# Minibinder recognition of a Streptomyces DUF2690 protein

The target is a DUF2690 domain-containing protein from Streptomyces.

Target sequence: MAFSSTAKRAAVVAASTLALALGMTGTSHALARDGVDPNASGCSSDAFTARQAHILDRDGRTYIGVVELRYSPSCRTTWVRVQGDQPYLHGKVQRTQDYAQQECGSVDYSASLGQYYCFSPMLNDAGYTSYAFGYEVRNGVVSNEAITTIY

Starting binder sequence: MLSYEVKGIKITAERKDGKLVMSLEADEDITPNEVKRALVSFARSLGSPESEWAAVMVYLAYAEEEAKK

Structure prediction before any mutation:
Amino acid sequence: MAFSSTAKRAAVVAASTLALALGMTGTSHALARDGVDPNASGCSSDAFTARQAHILDRDGRTYIGVVELRYSPSCRTTWVRVQGDQPYLHGKVQRTQDYAQQECGSVDYSASLGQYYCFSPMLNDAGYTSYAFGYEVRNGVVSNEAITTIY
Amino acid sequence: MLSYEVKGIKITAERKDGKLVMSLEADEDITPNEVKRALVSFARSLGSPESEWAAVMVYLAYAEEEAKK
Repeated sequence: MAFSSTAKRAAVVAASTLALALGMTGTSHALARDGVDPNASGCSSDAFTARQAHILDRDGRTYIGVVELRYSPSCRTTWVRVQGDQPYLHGKVQRTQDYAQQECGSVDYSASLGQYYCFSPMLNDAGYTSYAFGYEVRNGVVSNEAITTIY
Repeated sequence: MLSYEVKGIKITAERKDGKLVMSLEADEDITPNEVKRALVSFARSLGSPESEWAAVMVYLAYAEEEAKK
């Protein structure tokens, strides 16, 4: 039996790039509309799901829900929405240039969708990129975390 | 330099010239989902937003390369 033939290693190296602008221009931590509610501001009226990823159970196969990176073109803002069949949802959105984050608030139930959901306040995304991260914690057990691509 | 190792996966992180540099080595039979779990676990142990983004970058790069196969 030649079980050892699959022992090749694949190496992927990535660096977190803190923009040199931090050393040249200082760090910007809060931008216009950071932390603002997407509904109350009116920004959600033209929003769409720019990226999404399925939240799966630890087995990597059982569907739990979805994490969505929401984007408003009129406001040029982004936020996370997480939906699922159970109320144990967590999510966050992170702006990649300065690591600013917003996290899901209270989990509510949508009778029209038949699902639980939460969403975060916004991050200004004008000229920036962001991604969303979502998961479930049920009885102390963390699901397989979902990560969107950047937008 | 910090390192994290689980079955068939090794992740390192160190700061070079003010930048967080993170690397991944994984055996060929390791799935992208296993890589994701390892990277997320490591980033949580570091506890910083910068390390979370670094782990996401490494995962996305790994997943993109695996999709070409």

All structures and binding changes here are predicted by a computational model rather than measured.

## The second helix and third strand

The first variant, V58->A in the binder's second helix, is predicted to destabilize the complex. In the starting design, which serves as the parent, V58 rests against target A14. Alanine lacks valine's branch and probably fills this nonpolar contact less well, although the model cannot place the variant reliably.

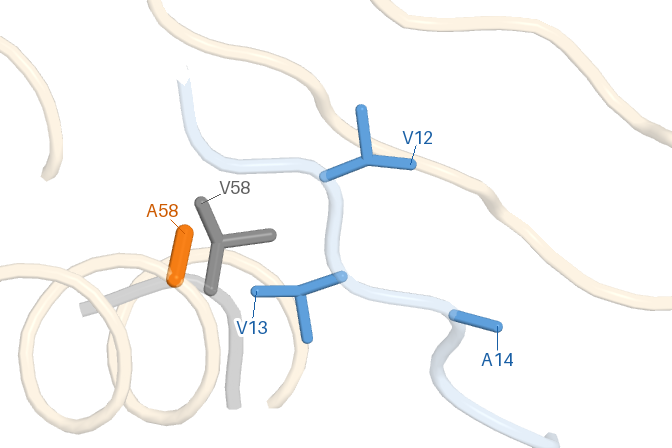
V58->A beside target V12, V13 and A14, with the old side chain gray, the new one orange and target residues blue. Dashes in these pictures mark polar contacts in a single prediction; the discussion ignores those that don't recur across predictions.

With E52->T in the same helix, predicted affinity decreases sharply. The parent's glutamate forms a salt bridge with target K92 and a hydrogen bond to target Q101. The variant's position is uncertain, but a short, neutral threonine cannot replace the charge pairing, a likely reason for the loss.

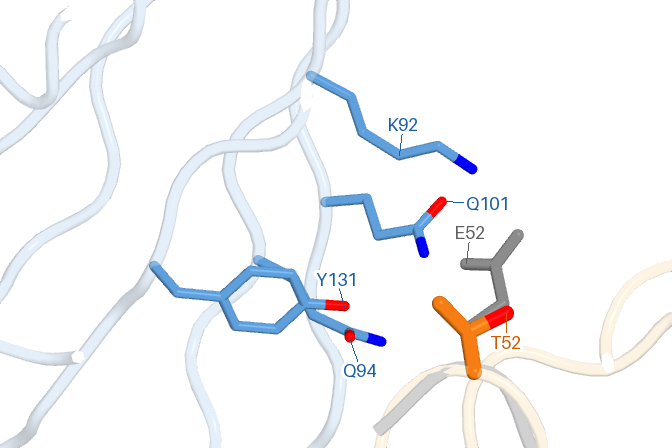
E52->T laid onto the parent's pose, with target K92, Q94, Q101 and Y131.

V58->S comes out far behind in the prediction. No dependable structure results, but serine both shrinks the side chain facing target A14 and makes it polar. Together with the milder loss for alanine, this suggests that size and hydrophobicity each matter here.

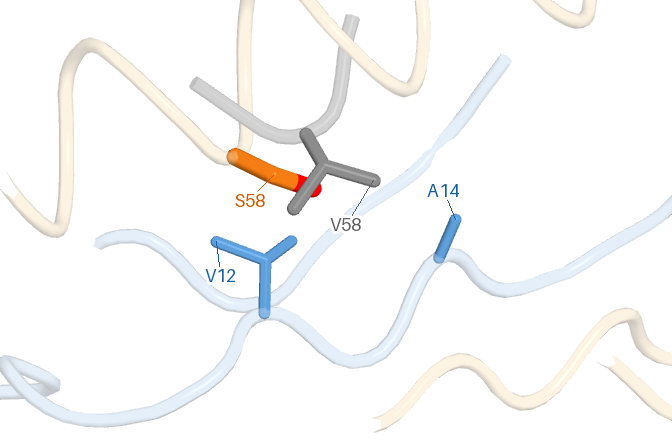
V58->S near target V12 and A14.

Combining D27->V in the third strand with V56->A in the second helix is predicted to stabilize the complex, and this variant becomes the parent. D27 only grazes target residues 7 to 9, whereas valine reaches target F3. A56 keeps the contact with target Y131 but gives up target I147.

The binder also shifts. Its M57 meets target Y131 and I150, and its R37 hydrogen-bonds to target N144, while its M22 and L24 lose backbone bonds to the target. A smaller residue at 56 may let the helix settle differently, but neither edit is tested alone.

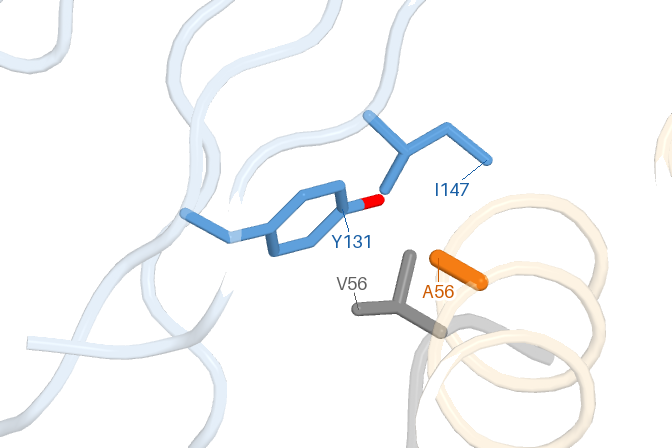
V56->A beside target Y131 and I147.

Predicted affinity falls steeply when the third strand takes L24->W, E25->I and V27->I. In the parent, L24 brushes target A10 and A11, E25 pairs with target R9, and V27 touches target F3. Losing the salt bridge or fitting a bulky indole could be costly, but the variant's structure is too uncertain to tell.

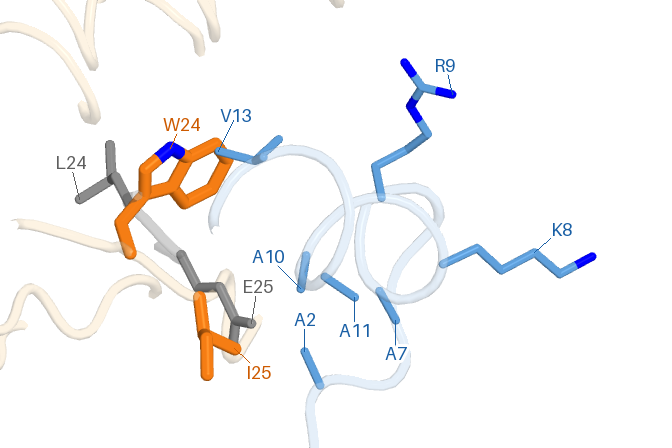
E25->I and L24->W near target R9, A10, A11 and V13.

## Contacts along both helices

K36->A, in the first helix, is predicted to destabilize the complex greatly. Lysine donates a hydrogen bond to the backbone of target E145 and lays its long chain against target E145 and I147. Alanine has neither the donor nor the reach, so this parent probably loses useful contact. The model finds no convincing placement for the variant.

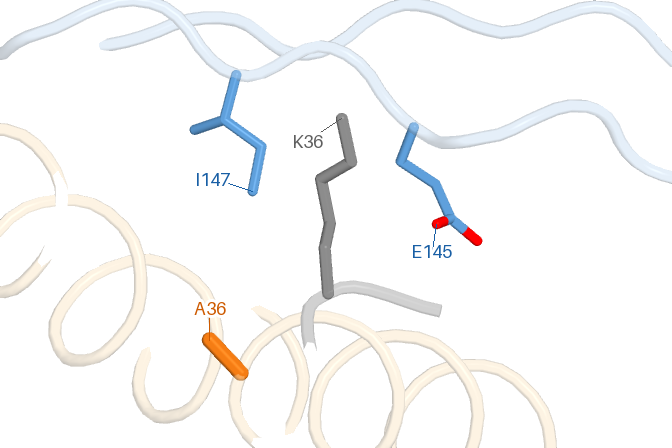
K36->A beside target E145 and I147.

The pairing of E28->D, in the loop after the third strand, with Y59->Q in the second helix also comes out far behind in the prediction. The parent's E28 touches target M1, and its Y59 lies against target I147. Glutamine may be a poor substitute for an aromatic ring beside isoleucine, though the binding geometry is unresolved and either edit could be responsible.

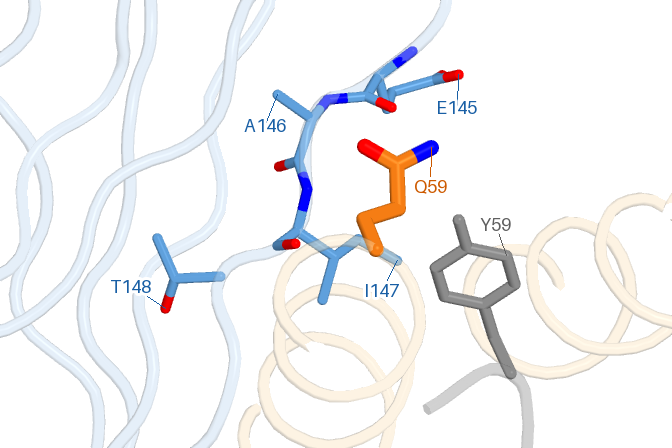
Y59->Q laid onto the parent's pose, with target E145 through T148.

With W53->G in the second helix, predicted affinity increases, and the edit is carried forward. Tryptophan contacts target T96 and Y99 and hydrogen-bonds to the T96 backbone, while glycine only skims target Q94, Y99 and Y131. These thinner contacts do not explain the gain. The binder shifts, so removing the large ring may allow a better overall fit.

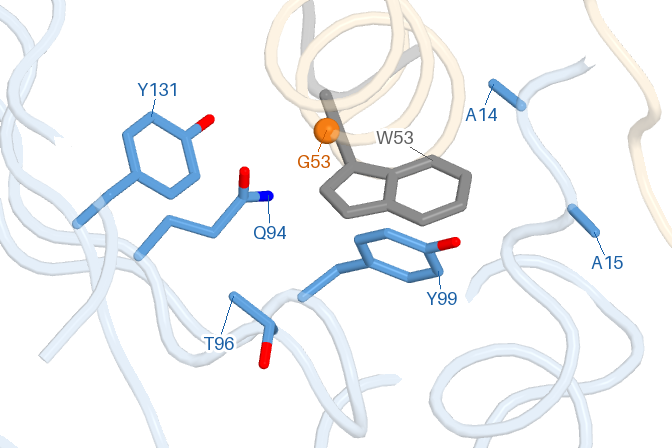
W53->G among target Q94, T96, Y99 and Y131.

## The strand pairing and the surface around target F133

A variant with L20->H, L24->D and A26->L, all in the third strand, is predicted to destabilize the complex severely. The parent's L20 lightly touches target A14, while its L24 and A26 make backbone hydrogen bonds with target A11 and A10. Aspartate is a poor strand former and might upset this pairing, but there is no trustworthy structure, and the edits cannot be separated.

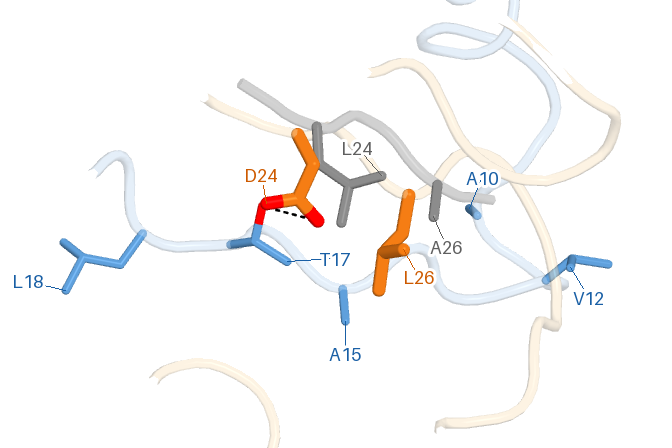
L24->D and A26->L with target A10, V12, A15, T17 and L18.

Together, V27->D in the third strand and K36->A and V40->M in the first helix come out ahead in the prediction, and all three pass into the parent. The restored D27 trades contact with target A7 for a salt bridge with target K8 and a backbone hydrogen bond to target R9. Binder A26 and E28 gain backbone bonds nearby.

A36 loses its hydrogen bond and its contact with target I147, but M40 reaches that isoleucine while keeping valine's contacts with target F133 and E145. Methionine may thus cover the surface that lysine vacates. That could explain why K36->A, so costly alone in an earlier parent, is tolerated here.

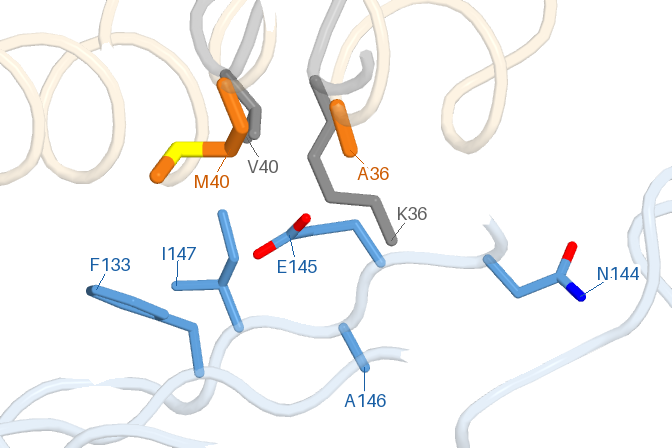
V40->M and K36->A beside target F133, E145 and I147.

Predicted affinity increases again with E52->D in the second helix, which is retained. Aspartate preserves the salt bridge with target K92, the hydrogen bond to target Q101 and the contact with target F133, and its backbone now bonds to target Y131. Set against the threonine result, this suggests that a shorter side chain fits well provided it remains acidic.

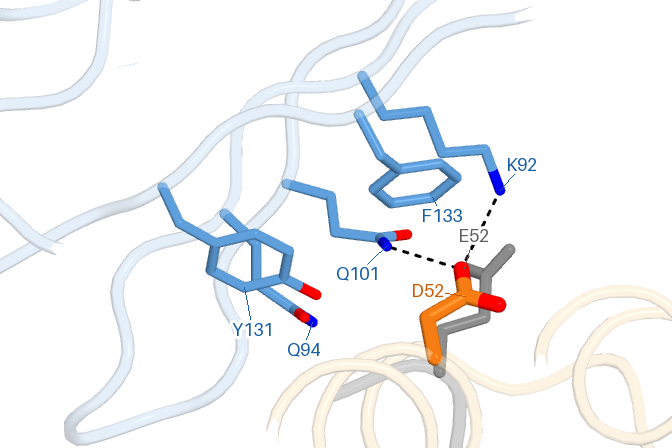
E52->D among target K92, Q94, Q101, Y131 and F133.

## Around target N144 and Y99

N33->Y in the first helix and L60->Y in the second together cause a large decrease in predicted affinity. The parent's N33 sits against target N144, and its L60 against target I147, T149 and I150. A tyrosine ring could crowd either site, though the model settles on no clear arrangement.

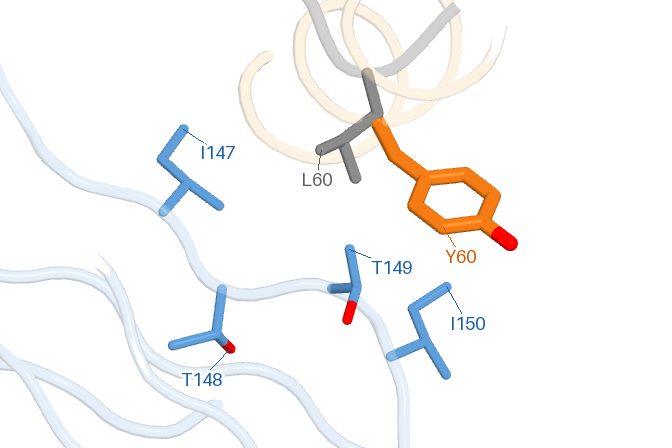
L60->Y beside target I147 through I150.

P49->F, early in the second helix, is predicted to destabilize the complex strongly. Proline nestles against target Y99 and Q101, and its backbone accepts a hydrogen bond from target Q94. The variant cannot be positioned with confidence. Plausibly, proline's compact, rigid ring shapes the start of the helix in a way phenylalanine cannot.

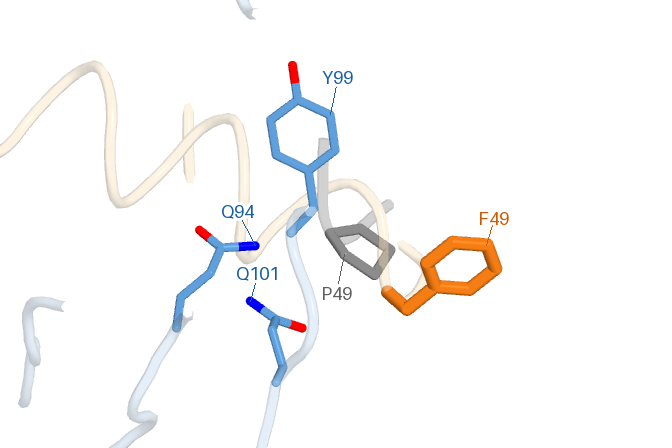
P49->F laid onto the parent's pose, with target Q94, Y99 and Q101.

On its own, N33->H in the first helix falls far behind the parent in the prediction. It replaces the small amide touching target N144 with a ring and leaves the binding mode uncertain. Limited room at this position would fit both this result and that of the variant containing Y33.

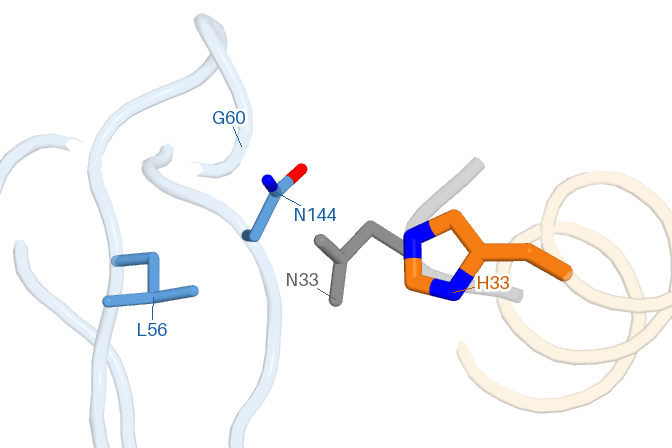
N33->H laid onto the parent's pose, with target L56, G60 and N144.

## The loop and the far end of the second helix

When E28->D in the loop accompanies E66->V in the second helix, predicted affinity drops sharply. The parent's E28 makes backbone hydrogen bonds with target A7 and R9, whereas D28 merely leans on target A7 and K8. V66 loses the salt bridge with target R9 and finds no lasting partner.

The binder moves, gaining contacts with target V142 and F133 but losing strand hydrogen bonds to target V13 and A15. Weakened pairing and the lost salt bridge may both contribute. Both variants containing E28->D fare badly, yet neither isolates it.

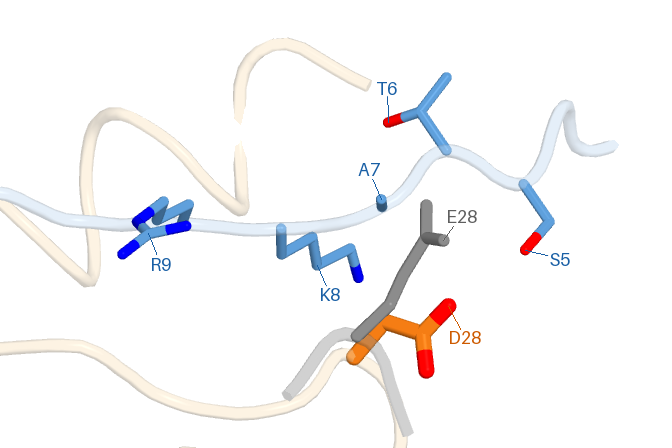
E28->D alongside target S5 through R9.

I30->V in the loop and L60->Q in the second helix leave predicted affinity about unchanged, so the parent stays. V30 loses a backbone hydrogen bond to target R9. Q60 gives up target I147 but still touches target T149 and I150, adding a hydrogen bond to the I150 backbone. The strand's hydrogen bonds also rearrange, and the gains and losses may cancel.

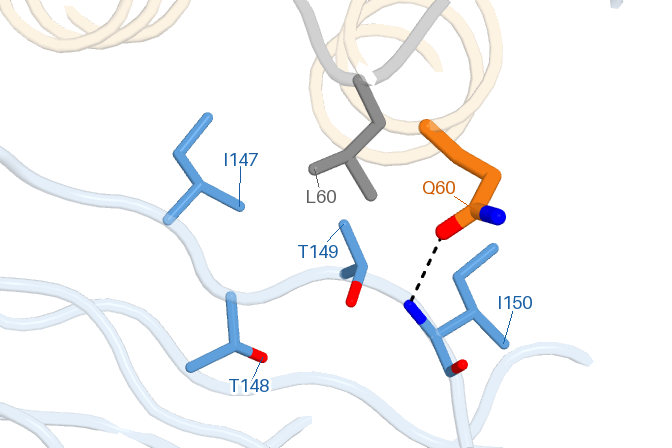
L60->Q beside target I147 through I150.

## What the target wants from a binder

The best design carries K36->A, V40->M, E52->D, W53->G and V56->A. It comes out far ahead of the start in the prediction, with a confidently modelled interface.

Its sequence: MLSYEVKGIKITAERKDGKLVMSLEADEDITPNEVARALMSFARSLGSPESDGAAAMVYLAYAEEEAKK

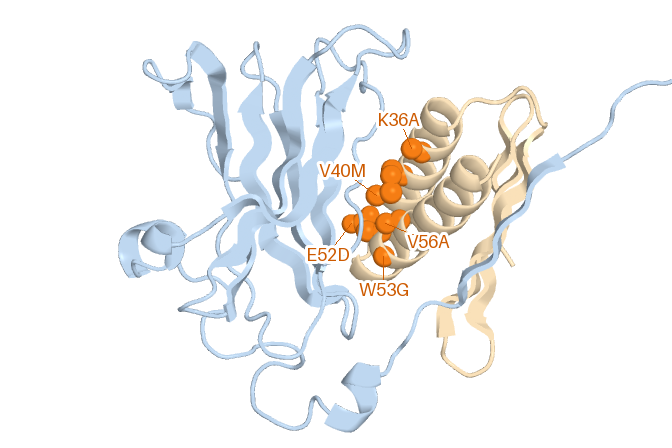
The whole final complex, with the target pale blue, the binder pale orange and side chains that differ from the start as orange spheres.

The predictions favor a binder strand and loop, residues 20 to 28, whose backbone pairs with target residues 7 to 15, with acidic D27 and E66 facing target K8 and R9. They also favor an acid at binder position 52, preferably aspartate, opposite target K92.

Hydrophobic binder residues M40, M57, Y59 and L60 cover target Y131, F133, I147 and I150, although position 60 appears to tolerate glutamine. Binder V58 supplies nonpolar bulk against the paired target strand. Glycine is favored over tryptophan at 53, while alanine at 36 and 56 has support only in combination with other edits.

The predictions argue against a small or polar residue at 58, loss of the charge at 52, aromatic rings at 33 or 49, and trimming K36 with nothing to compensate. Both variants that rewrite several third-strand residues at once also fall far behind, suggesting that side chains matter even where the backbone makes most of the contacts.